# Editing a minibinder against phloretin hydrolase

The target is phloretin hydrolase: MTNVKNEKSQGSKPESMDLVIDHELIGVTPEMIDWWWKNMVNSAYYKLWHPDDHVSIEWEVPPVREGNIGAIHIAEEKIGDSPVTKLHIKVVDPATSPIVATYSHVRATCMIDANGNPATWIVHEYESQPGGTRMRSTFRLPADSPKQFVDALRKHNKEEMGQFPKFLPGLYRQNN

The starting minibinder is: MTKREENIEMLLWFIRWVKDMPGVKDNPGLNRALDAIYRKLEELARRAGSPDRSIDDQVREAHRRLNDVMEEVRRAM

In silico complex, binder last:
Amino acid sequence: MTNVKNEKSQGSKPESMDLVIDHELIGVTPEMIDWWWKNMVNSAYYKLWHPDDHVSIEWEVPPVREGNIGAIHIAEEKIGDSPVTKLHIKVVDPATSPIVATYSHVRATCMIDANGNPATWIVHEYESQPGGTRMRSTFRLPADSPKQFVDALRKHNKEEMGQFPKFLPGLYRQNN
Amino acid sequence: MTKREENIEMLLWFIRWVKDMPGVKDNPGLNRALDAIYRKLEELARRAGSPDRSIDDQVREAHRRLNDVMEEVRRAM
């Protein structure tokens, strides 16, 4: 094999990159966030989570089992200045995710492409801390994702998790 | 990389990404519409180093055309 070294050198570019965002969610408990994933079922709720970027949500495969694993929702949203698009997002078993989570609560999802294959992995992990909840969001993106998109996604995620302290405790109490 | 170049790169990437999505990948009409915008953006990318400010206007117009096409694309998704 005359080109094994060259093949490795030419193929050494990473296929993915991780975007990691840490959040401190004052006055929010992990139980409230667990409730949210089970109840984010209509566009009005979806817009509470990001009033500017979230347009609509619908379920292609509705949540039919505890933990929502296997559910697929279609999220209509924009990220930064990009056009509004639809994302098919599947809830997966965290144990099958390539992103390792260590906090006590985990929500694992991936985007799916036209062939049903995972394209982008998204894991939110969170746990109680004094005064609220600490959360880490990890997006495993293609390595060639443009800087402008990555920056916009970071801002979007900071904003959406930053909404939780504003609406979620009140909404949770009203429904529990 | 300049702001103009970043904007063009993001739009080119976005089109490639959308073309691989459910309902779009196998739709010839949507792909033709997206390809037309992609080719214009590639041409603008090649000229992105020019001081010609009309390039920024053309990028904005390509972006507007993409938003319009995405209205139809979203219906197919």

Every verdict on binding here is computed from a predicted structure, and nothing is measured.

## The helices facing the target's P146 and P83

The first candidate makes the edit E9→I in binder helix 1, where the glutamate only grazes the target's P146. Compared with the template, meaning the best design so far, the predicted effect is strongly negative. The binder no longer has a reliable placement on the target. So faint an original contact does not explain the loss.

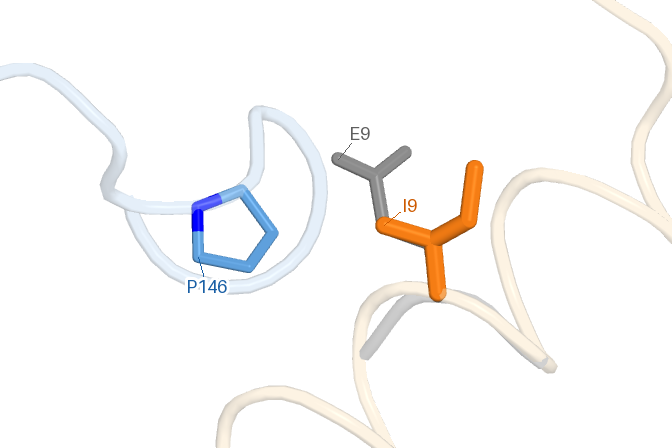
E9→I near the target's P146, laid onto the template's pose, with the old side chain gray, the new one orange and the target blue. In every panel, a dashed line is a polar contact in that particular model; the text goes by what most predictions agree on, which may be fewer bonds.

Next comes F14→M, replacing a helix 1 ring that rests on the target's S82, P83 and T85. This is expected to hurt badly, and no dependable binding arrangement emerges. A flexible methionine probably cannot reproduce the flat surface that phenylalanine offers the proline and its neighbours.

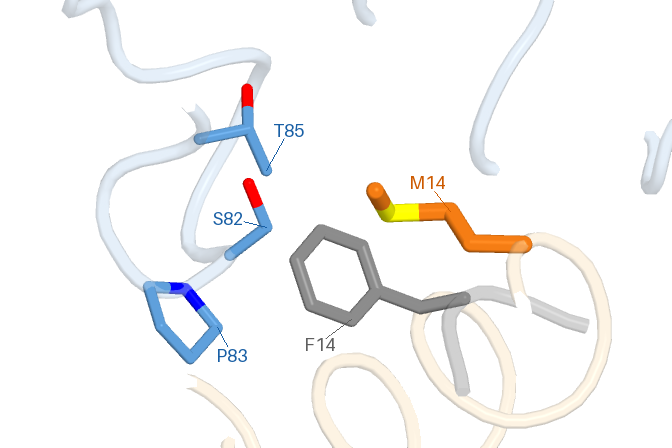
F14→M beside the target's S82, P83 and T85.

In helix 3, N67→L changes an asparagine lying against the target's P83. The candidate comes out far behind in the prediction, with its position on the target uncertain. Although leucine might seem a natural partner for proline, this site may prefer a short, polar side chain.

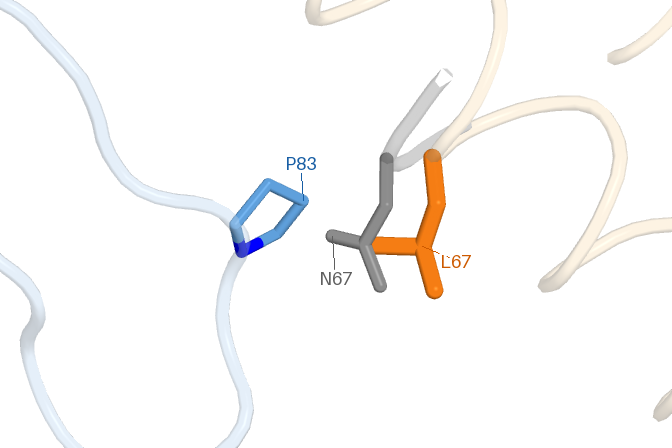
N67→L next to the target's P83.

## The binder's tail and the start of helix 1

Two loop edits arrive together: K25→Y, where lysine contacts the target's A114, and M77→R, where the terminal methionine leans on the target's K86. The pair is expected to hurt considerably. Y25 still meets A114, but R77 brings a positive charge close to K86. The binder's F14 and M70 lose the target's T85 while its M21 gains that contact, and its R74 loses a hydrogen bond to the target's V84 backbone. Charge repulsion is a plausible cause, though the two edits cannot be separated.

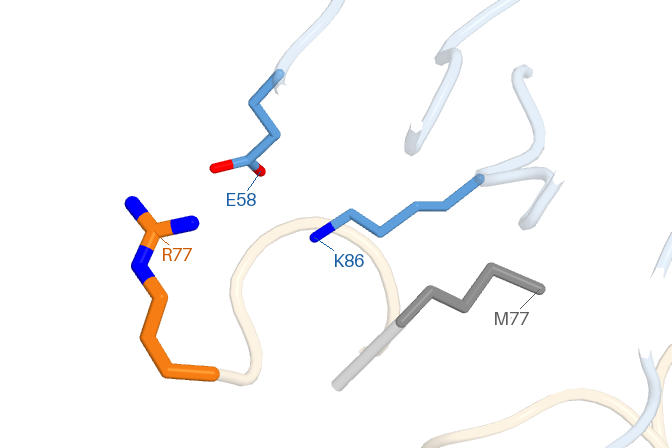
M77→R with the target's E58 and K86, the old binder laid onto the new pose.

N7→G removes a helix 1 side chain that only brushes the target's Q148. The predicted effect is negative. G7 remains at the fringe of Q148, and the binder's M10 gains contact with the target's P146. The contacts show no clear penalty, so the cost may lie in glycine's tendency to loosen a helix.

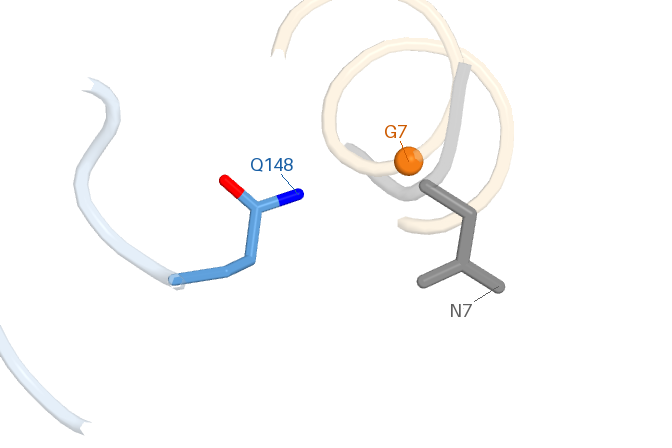
N7→G near the target's Q148.

Another candidate pairs N7→A with M77→F, changing the residues that skim the target's Q148 and lean on its K86, respectively. In the prediction it falls far behind the template. A7 has no consistent partner, F77 lies against the target's L87, I112, D113 and A114, and the whole binder shifts. Early helix 1 gains contacts, but F14 loses the target's S82 and T85, and W17 loses its L87. The new packing may come at the expense of those aromatic contacts, though neither edit can be blamed alone.

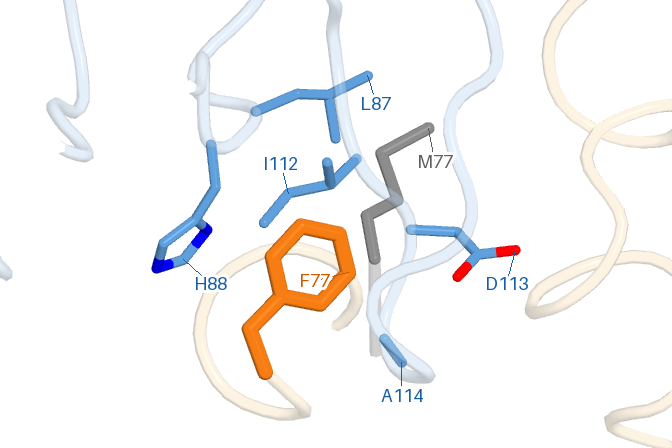
M77→F among the target's L87, H88, I112, D113 and A114, the old binder laid onto the new pose.

M10→F and M70→Y together replace a helix 1 methionine touching the target's S82 and Q148 and a helix 3 methionine touching its P83 and T85. The predicted effect is sharply negative, leaving no trustworthy placement for the binder. One or both rings may be too bulky or rigid for a space that methionine can adapt to.

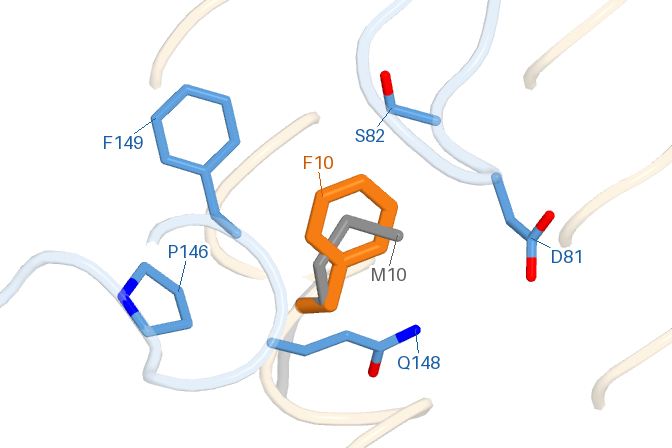
M10→F, laid onto the template's pose, with the target's D81, S82, P146, Q148 and F149.

With E6→A, a helix 1 glutamate at the very edge of the target's Q148 is cut short. This is expected to hurt. A6 settles against Q148, while the binder's distant P22 loses the target's H88. A subtle change in seating could be responsible, but the contacts do not settle the matter.

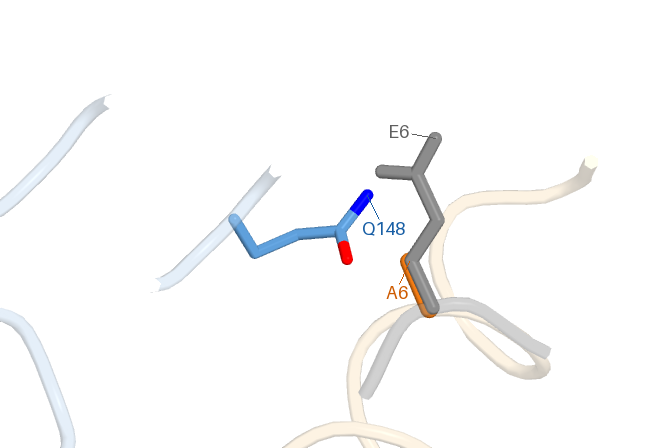
E6→A beside the target's Q148.

The template is still the starting design when M10→L changes the methionine lying against the target's S82 and Q148. This candidate comes out ahead in the prediction and becomes the template. L10 contacts the target's D81, Q148 and F149. Its compact, branched side chain probably makes a better hydrophobic fit against the F149 ring.

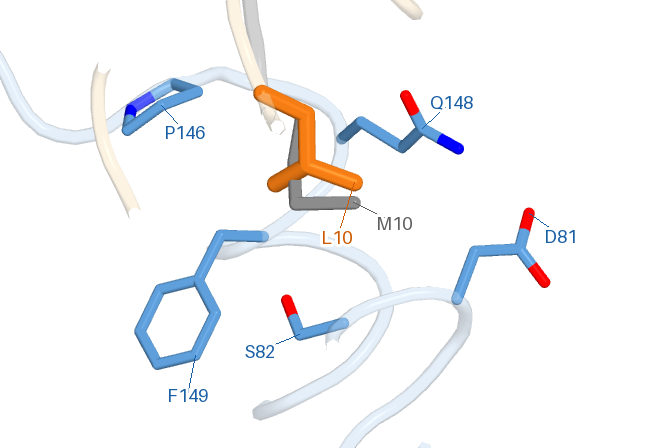
M10→L among the target's D81, S82, P146, Q148 and F149.

## The loop after helix 1 and the helical faces

M21→Q and N67→D are made together. In the template, the loop methionine lightly touches the target's K86, H88, I112 and A114, and the helix 3 asparagine just reaches its P83. The predicted effect is positive, and both edits join L10 in the template.

Q21 only grazes A114, as D67 does P83. The binder's D20 is no longer close to the like charge of the target's D113, although it gives up a backbone hydrogen bond to A114, and the binder's P22 loses H88. Reduced repulsion may contribute, as may having polar groups at the rim of the interface, but neither edit can be credited alone.

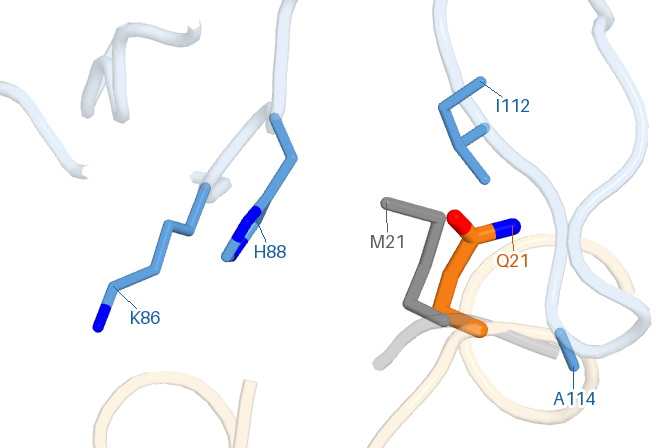
M21→Q near the target's K86, H88, I112 and A114.

E9→F revisits the helix 1 glutamate, which now sits against the target's P146. The edit is expected to hurt severely, and the binder cannot be placed with confidence. Both hydrophobic replacements at this position fare alike, suggesting that glutamate's charge or polarity matters more than extra nonpolar surface.

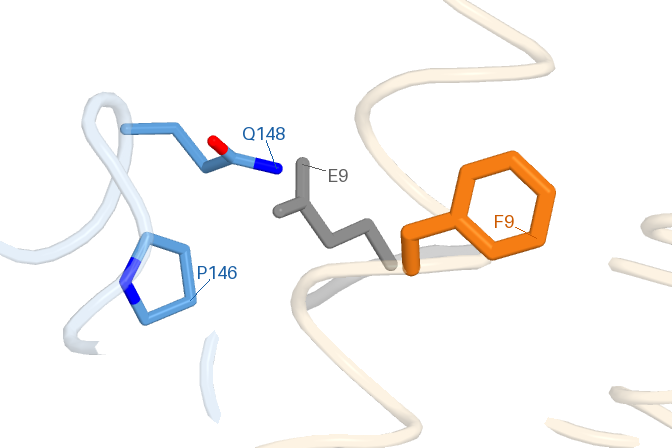
E9→F, laid onto the template's pose, near the target's P146 and Q148.

L10→K puts a charge where leucine meets the target's D81, Q148 and F149. The candidate comes out behind in the prediction. K10 forms a salt bridge with D81 and a hydrogen bond to Q148, and the binder's E6 and N7 also bond to Q148, but position 10 no longer contacts F149. Polar bonds must compete with water, and here they probably fail to repay the lost hydrophobic packing.

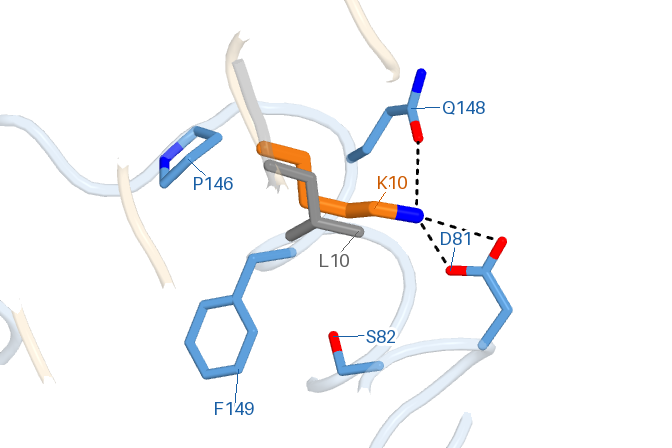
L10→K among the target's D81, S82, P146, Q148 and F149.

## Along the target's strands and adjoining loops

The next candidate combines R74→W and M77→N. The helix 3 arginine forms a salt bridge with the target's E76, lies along its V84, T85 and K86, and hydrogen-bonds with V84 and K86. The methionine rests on K86 and makes a backbone hydrogen bond to the target's H88. Together the edits have a large negative predicted effect.

W74 keeps the bond to V84 and some packing but lacks the salt bridge, and N77 finds no stable contact. The binder's W13 gains a hydrogen bond to the target's D144, while its H63 loses one to the target's D81. Either edit, or both, may loosen this end of the binder.

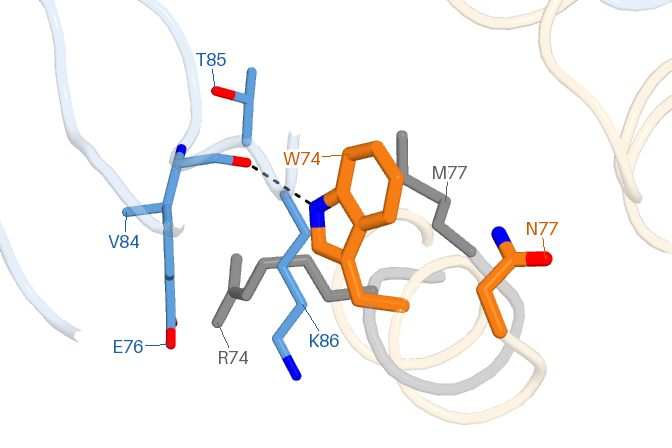
R74→W and M77→N with the target's E76, V84, T85 and K86.

D20→N neutralizes an aspartate at the end of helix 1 that has only marginal contact with the target's A114. This is expected to help, and the edit enters the template. N20 restores the backbone-to-backbone hydrogen bond with A114, the binder's P22 regains the target's H88, and its N7 bonds to the target's Q148. A neutral side chain of similar shape probably lets this segment approach without being repelled by the target's D113.

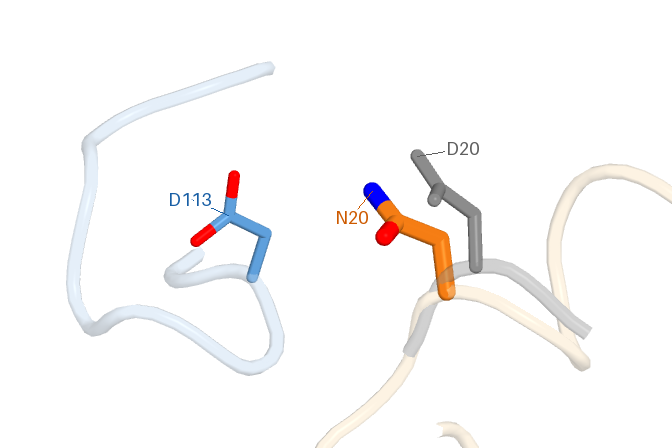
D20→N near the target's D113.

M77→E alone changes the terminal methionine that contacts the target's K86 and bonds through its backbone to the target's H88. The prediction puts this candidate far behind. E77 still lies on K86, now joined by the binder's R74, but it forms no salt bridge and the H88 bond disappears. Methionine may suit the hydrocarbon stem of the lysine better than a charged group does.

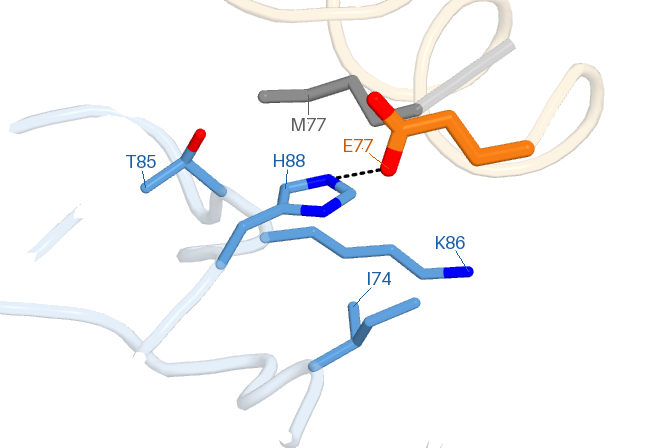
M77→E with the target's I74, T85, K86 and H88.

F14→Y adds a hydroxyl to the ring covering the target's S82, P83 and T85. The predicted effect is strongly negative. Y14 keeps S82 and P83 and hydrogen-bonds to T85, but the binder's M70 loses its contact with T85. The binder's N7 and P22 also lose their links to the target's Q148 and H88. The hydroxyl probably crowds a closely fitted patch and disturbs the packing around it.

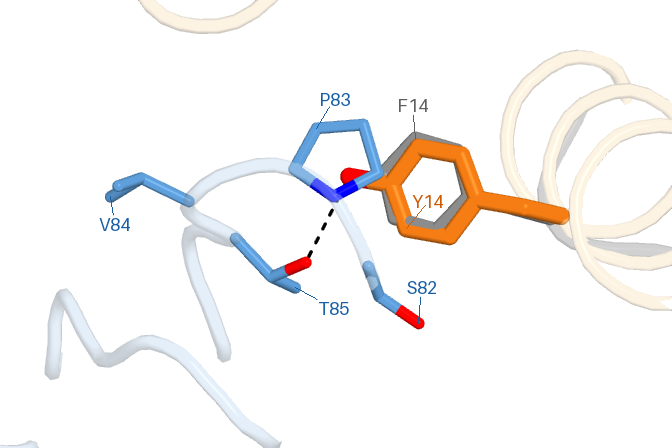
F14→Y beside the target's S82, P83, V84 and T85.

R74→A trims away the arginine that pairs with the target's E76 and runs along its V84 and T85. This edit is expected to hurt. A74 merely brushes the target's K86, and the binder's N7, L10 and P22 lose their interactions with the target's Q148, F149 and H88, respectively. The binder's W13 and R16 pick up the target's D144, through packing and a salt bridge, but these apparently cannot replace the arginine's network.

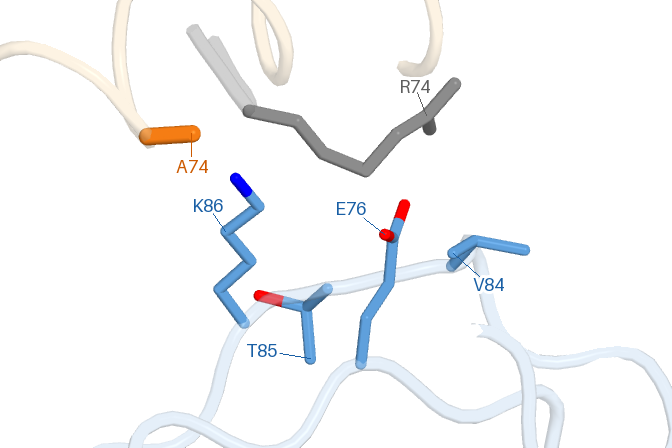
R74→A with the target's E76, V84, T85 and K86.

## The whole interface

The best design carries M10→L, D20→N, M21→Q and N67→D. It comes out far ahead of the start in the prediction, with a confidently modelled interface.

Its sequence is: MTKREENIELLLWFIRWVKNQPGVKDNPGLNRALDAIYRKLEELARRAGSPDRSIDDQVREAHRRLDDVMEEVRRAM

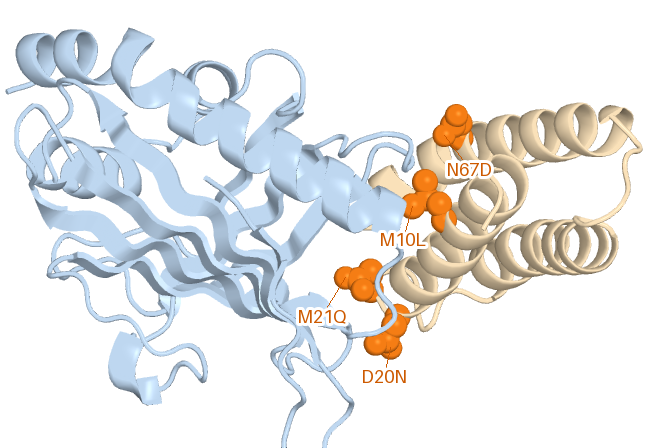
The final complex, with the target pale blue, the binder pale orange and the side chains that differ from the start as orange spheres.

The predictions favor a closely fitted hydrophobic face on binder helix 1: leucine at 10 against the target's F149, and phenylalanine at 14 over its S82, P83 and T85. The binder's W13 and W17, never edited, extend that face, while its H63, L66 and M70 cover the target's D81, P83 and T85 from helix 3. At the binder's far end, the predictions prefer arginine at 74, engaging the target's E76 and V84 backbone, and methionine at 77 against the target's K86.

Around the rim they favor polar binder residues: E6, N7, E9, a neutral N20 near the target's acidic D113, and Q21 with D67, which are supported only as a pair. They argue against hydrophobic replacements at 9 or 67, glycine at 7, lysine at 10, a charge at 77, and methionine or even tyrosine at 14. In these models, a new hydrogen bond or salt bridge is a poor trade when it displaces established packing.